User: The target is head decoration protein: MGMYGIETRTYEAKNFFAGDFQTLTETGTAGGELVEHTPVTENSEGKIVAVTAETVANVVGITAAAAAADEPVVYYMTGEFFQEALNMPDGVTAEDIKGPLRKMSIFLRTLN

The starting minibinder is: MSEEEILEMMFERVVEIIEILYDYLAEHPEDDPEAEAIRAEFQEGQQVLLMLRRMLKAVRAAQ

In silico complex, binder last:
């Protein structure tokens, strides 16, 4: 065996961000059922809901766990994430949300 | 200028700084000694940004 399970660890600048950034989180109240790793915004009631194509510019974070309506939901307020790992709501693409997320100190990367 | 407007201006400036620091770190290897100081500033900047987000939320809720 010695070599099965060999892991090549690359400490390039892009991997550096993935390994070194502490994510900061907040807890809100879910305004509906939410799935893990979903981009979210606040609705007019102050509850956390999935972004839509119409609200993408108002993104405030990405859910860290699933939540049922009216239950607590934890979401990341900062971090660096692979865009392929996000659960994008219908009508929302990584291209659409990358800019708004950067303005929240959330950075998307593509898997290589 | 209102408190909200001041906080929004501060938020925008901190975001600009964080983006510059992020872009630097994305182009430099982890073991670069200059990157260590930049990483510390980046992380500190994100804490400031979070504080500004919380302050803005509080000011807006008070209206």
């Amino acid at each position: 065996m010695g070599m099965y399970g060999i892991e090549t660890r690359t400490y390039e600048a892009k991997n550096f961000f993935a390994g070194d950034f502490q994510t900061l989180t907040e807890t809100g109240t879910a305004g509906g059922e939410l799935v893990e790793h979903t981009p979210v915004t606040e609705n007019s009631e102050g509850k956390i809901v999935a972004v839509t194509a119409e609200t993408v510019a108002n993104v405030v974070g990405i859910t860290a766990a699933a939540a049922a309506a009216d239950e607590p939901v934890v979401y990341y307020m900062t971090g660096e994430f692979f865009q392929e790992a996000l659960n994008m709501p219908d009508g929302v693409t990584a291209e659409d949300i990358k800019g708004p997320l950067r303005k929240m100190s959330i950075f998307l990367r593509t898997l290589n | 200028m209102s408190e909200e407007e001041i906080l929004e201006m501060m938020f925008e400036r901190v975001v600009e700084i964080i983006e510059i620091l992020y872009d630097y770190l994305a182009e430099h290897p982890e073991d670069d000694p200059e990157a260590e100081a930049i990483r510390a500033e980046f992380q500190e900047g994100q804490q400031v940004l979070l504080m500004l987000r919380r302050m803005l939320k509080a000011v807006r809720a008070a209206q």

Model: All structures and binding effects discussed here are predicted rather than measured.

User: Tell me whether p.Ala26Leu with p.Arg53Ala affects binding. Binder Ala26 has no steady contact; Arg53 lies against target Met77 and hydrogen-bonds to the Val60 and Met77 backbones.

Model: It seems to: predicted binding weakens. Leu26 reaches target Phe17, but Ala53 only grazes Met77. Losing arginine's hydrogen bonds probably outweighs the new packing.

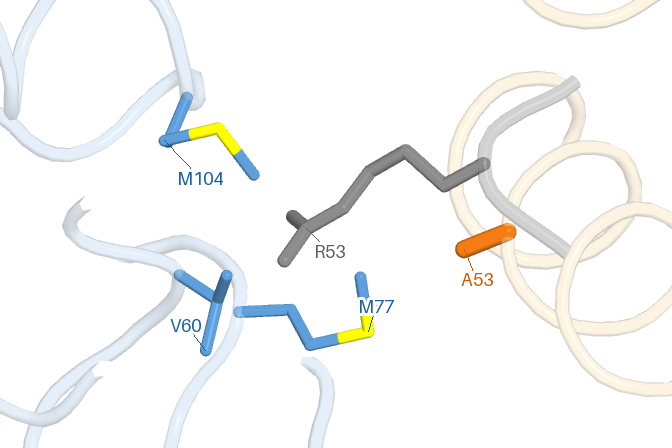
Binder p.Arg53Ala beside target Val60, Met77 and Met104, with the old side chain gray, the new one orange and target residues blue. Throughout, dashed lines are the polar contacts of just the one model drawn; only those that persist from model to model count as bonds in the text.

User: Is p.Phe11Gln with p.His28Tyr expected to enhance or reduce affinity? Phe11 rests on target Met104; His28 has no stable partner.

Model: Expected to do neither, so the starting design stays. Neither new residue engages the target, while binder Gln43 meets target Gln22. The Met104 contact appears dispensable.

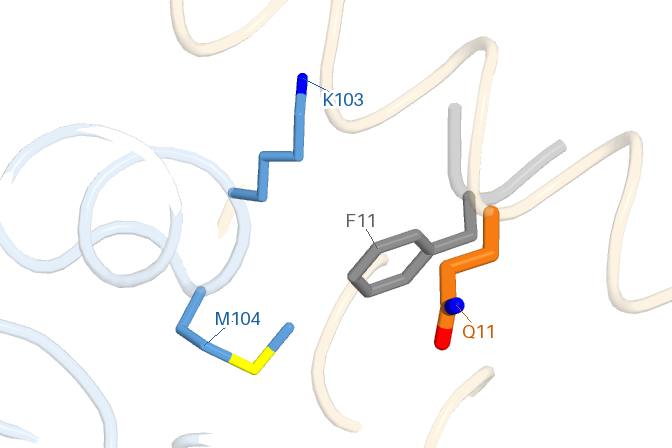
Binder p.Phe11Gln near target Lys103 and Met104.

User: How does p.Arg39Gln with p.Arg53Glu stack up against the working design? Arg39 forms a salt bridge with target Asp20, and Arg53 holds the target backbone.

Model: Far behind in predicted binding, with no reliable placement on the target. Glutamate cannot donate arginine's hydrogen bonds, and glutamine lacks its charge, so both may contribute.

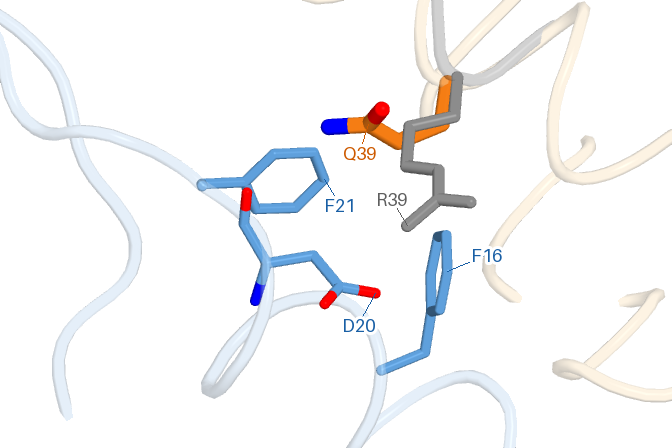
Binder p.Arg39Gln, overlaid on the earlier pose, near target Phe16, Asp20 and Phe21.

User: What is your verdict on p.Glu30Gln with p.Phe42Asp: help, hindrance or neither? Loop residue Glu30 sits near the target's similarly negative Asp20; Phe42 nestles against target Phe21 and Phe107.

Model: A major predicted hindrance, leaving no trustworthy pose. Placing a charge against two aromatic rings likely overwhelms any relief from repulsion.

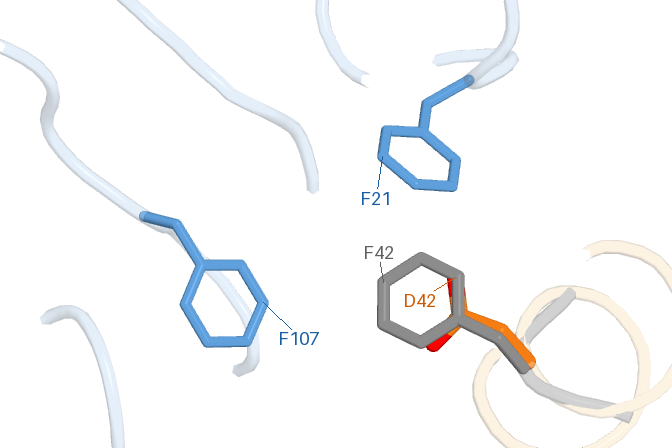
Binder p.Phe42Asp, overlaid on the earlier pose, beside target Phe21 and Phe107.

User: Tell me whether p.Glu30Arg with p.Leu50Tyr affects binding. Glu30 still neighbors target Asp20; Leu50, on the second helix, touches target Leu24 and Met77.

Model: It seems to: predicted binding improves, making this the working design. Arg30 pairs with target Glu80 and hydrogen-bonds to Ala18's backbone, though near positive Arg109. Tyr50 keeps leucine's partners, and binder Arg39 loses its salt bridge. Removing the loop's negative charge plausibly helps, but neither mutation is tested alone.

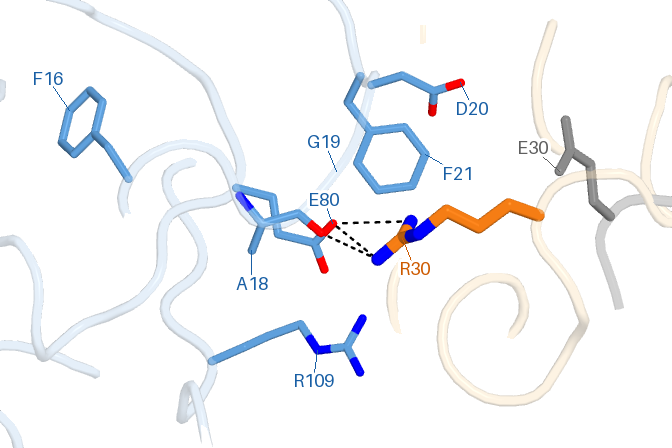
Binder p.Glu30Arg among target Ala18, Asp20, Glu80 and Arg109.

User: Should p.Glu19Gly with p.Tyr50Val enhance or reduce affinity? Glu19, on the first helix, salt-bridges to target Arg102; Tyr50 covers target Leu24 and Met77.

Model: It is expected to enhance it, and both mutations carry forward. Gly19's backbone hydrogen-bonds to Arg102, Val50 retains the packing, and binder Arg54 gains a bond to target Thr25's backbone. Smaller side chains may let the helices settle better.

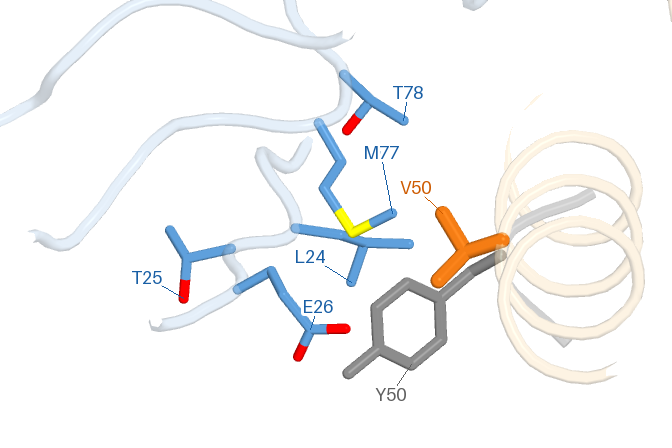
Binder p.Tyr50Val beside target Leu24, Thr25 and Met77.

User: How does p.Asp23Trp with p.Gln43Leu compare with the working design? Asp23 pairs with target Arg102; Gln43 just brushes target Gln22.

Model: Far behind it, as modelled. Leu43 finds target Phe21, but Trp23 has no lasting contact, and binder Gly19 also releases Arg102. Abandoning that arginine is a likely cost.

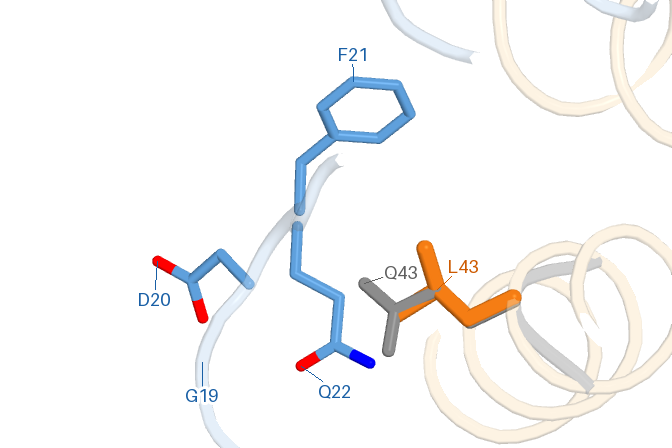
Binder p.Gln43Leu near target Phe21 and Gln22, with the old binder overlaid on the new pose.

User: Is p.Leu49Asp with p.Arg54Asn a help, a hindrance or neither? Leu49 leans on target Ser105; Arg54 bonds to target Thr25's backbone and salt-bridges to Glu26.

Model: A large predicted hindrance. Asp49 hydrogen-bonds to Ser105, but Asn54 disengages and the binder shifts. The new bond probably cannot repay the lost packing and charge pairing.

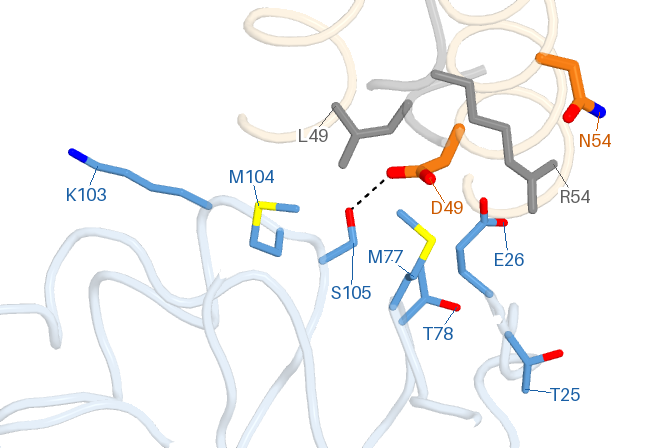
Binder p.Leu49Asp and p.Arg54Asn near target Thr25, Glu26 and Ser105.

User: Tell me whether p.Phe11Trp with p.Lys57Glu changes binding. Phe11 touches target Met104; Lys57 pairs with target Glu42.

Model: It seems to: computed binding weakens sharply, and no dependable pose emerges. Glu57 may repel Glu42, though tryptophan's bulk could also interfere.

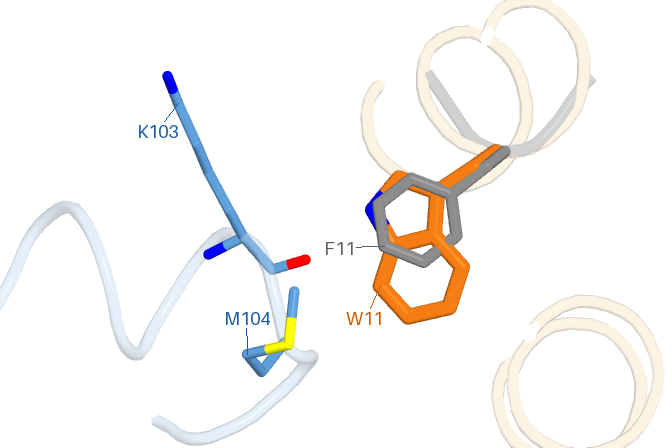
Binder p.Phe11Trp, overlaid on the earlier pose, near target Lys103 and Met104.

User: Is p.Gln46Arg with p.Arg53Thr likely to enhance or reduce affinity? Gln46 touches target Thr78 and hydrogen-bonds to Ser105; Arg53 grips the target's Val60 and Met77 backbones.

Model: Expected to reduce it. Arg46 bonds to target Thr78 and Gln22's backbone, while Thr53 keeps only the Met77 packing. Threonine is presumably too short to reach arginine's backbone partners.

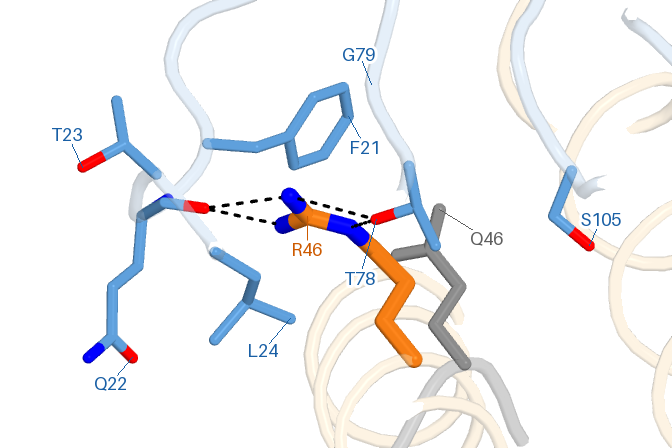
Binder p.Gln46Arg among target Gln22, Leu24, Thr78 and Ser105.

User: How does p.Tyr22His with p.Gln46His stack up? Tyr22 contacts target Phe21 and Phe107 and hydrogen-bonds to Glu80; Gln46 meets target Thr78 and Ser105.

Model: Roughly level in predicted binding, so the working design stands. In a shifted pose, His22 keeps Glu80 and Phe107, while His46 touches both phenylalanines and bonds to target Gly79's backbone. Gains and losses may cancel.

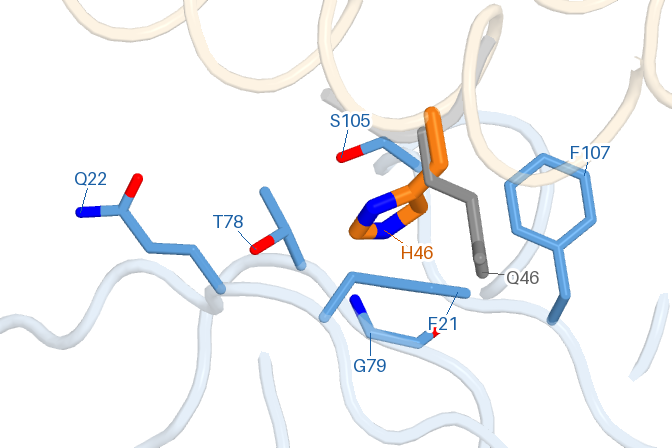
Binder p.Gln46His near target Phe21, Thr78, Gly79 and Phe107, with the old binder overlaid on the new pose.

User: What is your verdict on p.Gln47Pro with p.Leu49Asn? Gln47 sits against target Leu24, and Leu49 against target Ser105.

Model: A severe hindrance, by prediction. Pro47 still meets Leu24, but Asn49 only skims the surface. Proline may distort the second helix, compounding the loss of leucine's packing.

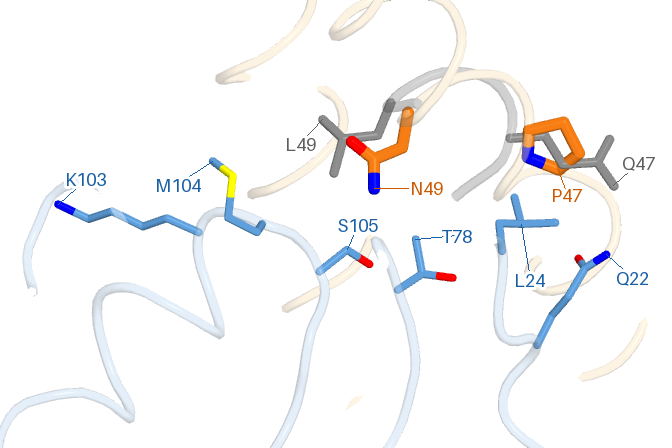
Binder p.Leu49Asn and p.Gln47Pro near target Leu24, Thr78 and Ser105.

User: Tell me whether p.Arg39Tyr with p.Arg54Val affects binding. Arg39 currently pairs with target Asp20 and touches Phe21; Arg54 holds target Thr25 and Glu26.

Model: Apparently so: modelled binding weakens. The pose moves, Tyr39 hydrogen-bonds to target Glu80, and Val54 loses touch. Giving up salt bridges to these acidic residues is the likely penalty.

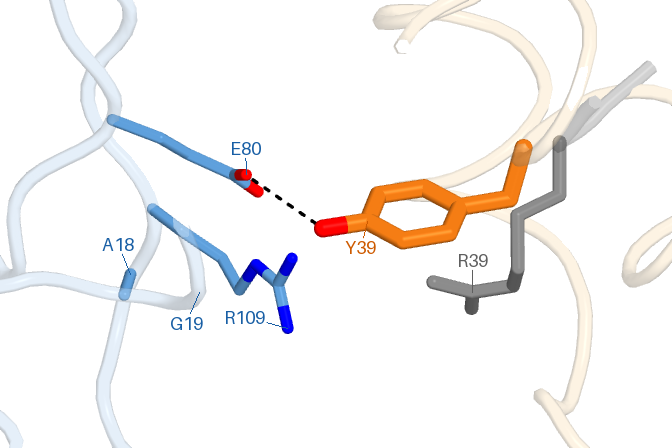
Binder p.Arg39Tyr near target Ala18, Glu80 and Arg109, with the old binder overlaid on the new pose.

User: Would p.Arg39Ala with p.Arg53Pro enhance or reduce affinity? Arg39 engages target Asp20 and Phe21; Arg53 engages target Val60 and Met77.

Model: Expected to reduce it greatly. Ala39 makes no steady contact, and Pro53 meets target Leu24 as the binder shifts. Proline forfeits arginine's hydrogen bonds and probably strains the helix too.

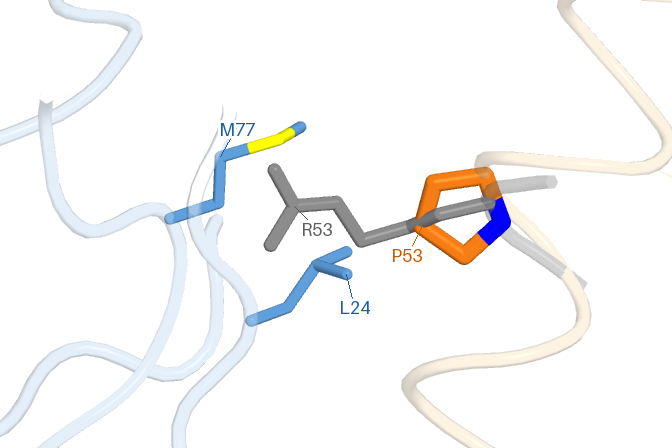
Binder p.Arg53Pro near target Leu24 and Met77, with the old binder overlaid on the new pose.

User: Where does p.Arg53Leu with p.Arg54His stand against the working design? Both arginines bond to the target backbone, and Arg54 also pairs with target Glu26.

Model: Far behind in computed binding. The binder repositions, Leu53 touches target Leu24, and His54 finds no stable partner. Hydrophobic contact seems a poor substitute for long, charged hydrogen-bond donors here.

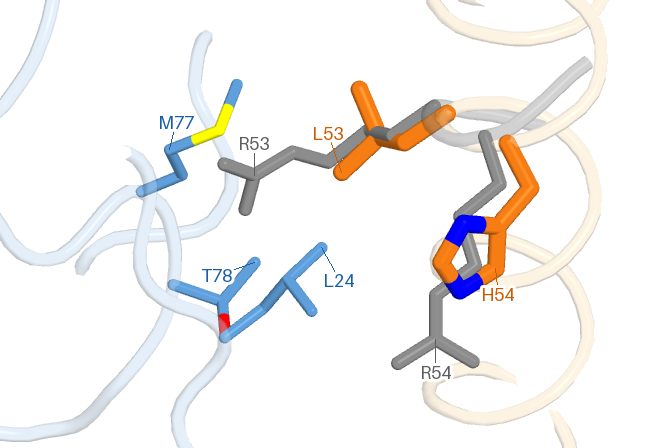
Binder p.Arg53Leu and p.Arg54His near target Leu24, Met77 and Thr78, with the old binder overlaid on the new pose.

User: Is p.Arg30Lys with p.Gln46Leu a help, a hindrance or neither? Arg30 bonds to target Ala18's backbone and lies near Arg109; Gln46 touches target Thr78 and bonds to Ser105.

Model: A predicted help, and this becomes the working design. Lys30 has no persistent contact, and Leu46 keeps only Thr78. The contacts alone don't explain the gain; less repulsion from Arg109 or easier burial of leucine might.

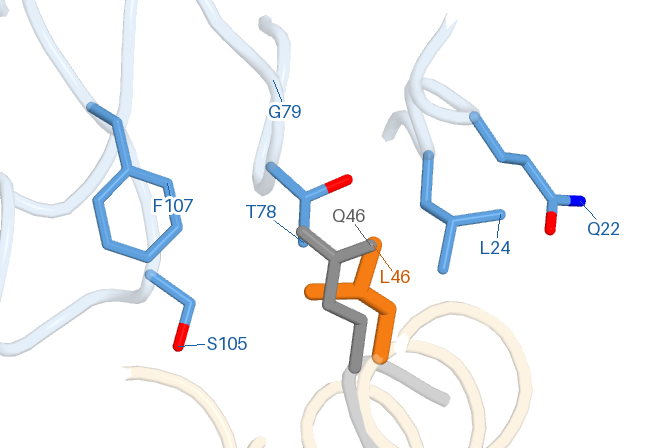
Binder p.Gln46Leu among target Leu24, Thr78, Ser105 and Phe107.

User: Tell me whether p.Phe42Ile with p.Gln47Ser affects binding. Phe42 spans target Phe21 and Phe107; Gln47 touches target Leu24 and now hydrogen-bonds to Gln22.

Model: It seems to: predicted binding weakens. Ile42 keeps Phe21 but loses Phe107, and Ser47 loses both partners. These smaller side chains probably lack the reach.

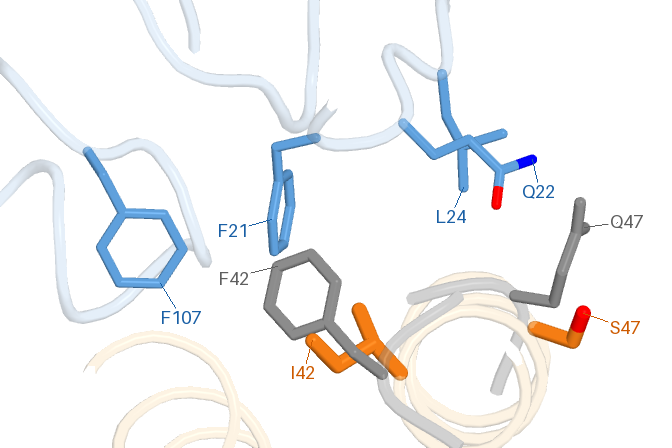
Binder p.Phe42Ile and p.Gln47Ser beside target Phe21, Gln22, Leu24 and Phe107.

User: Which design comes out best overall?

Model: The one carrying p.Glu19Gly, p.Glu30Lys, p.Gln46Leu and p.Leu50Val, which is predicted to bind far better than the start and has a confidently modelled interface.

Its sequence is: MSEEEILEMMFERVVEIIGILYDYLAEHPKDDPEAEAIRAEFQEGLQVLVMLRRMLKAVRAAQ

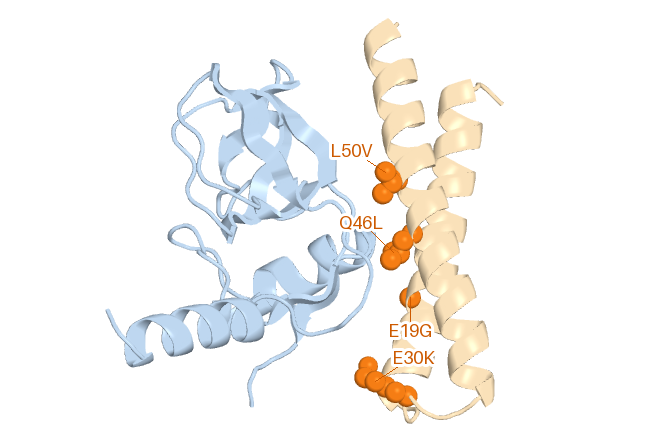
The final complex, with the target pale blue, the binder pale orange and side chains that differ from the start as orange spheres.

User: What does this target want from a binder?

Model: The predictions favor a hydrophobic center flanked by matched charges, although paired mutations make each position's role an inference. Binder Phe42 and Tyr22 present rings to target Phe21 and Phe107, supported by binder Ile18. Nonpolar Leu46, Leu49 and Val50 suit the target surface formed by Thr78, Ser105, Leu24 and Met77, while binder Gln47 reaches target Gln22.

Late in the second helix, long positive side chains are favored: Arg53 for the target's Val60 and Met77 backbones, Arg54 for target Thr25 and Glu26, and Lys57 for target Glu42. On the first helix, acidic Asp23 and the Gly19 backbone hold target Arg102.

The predictions argue against replacing binder Arg53 or Arg54, placing acids at binder positions 30, 42, 49 or 57, trading Asp23 for bulk, or putting proline in the second helix.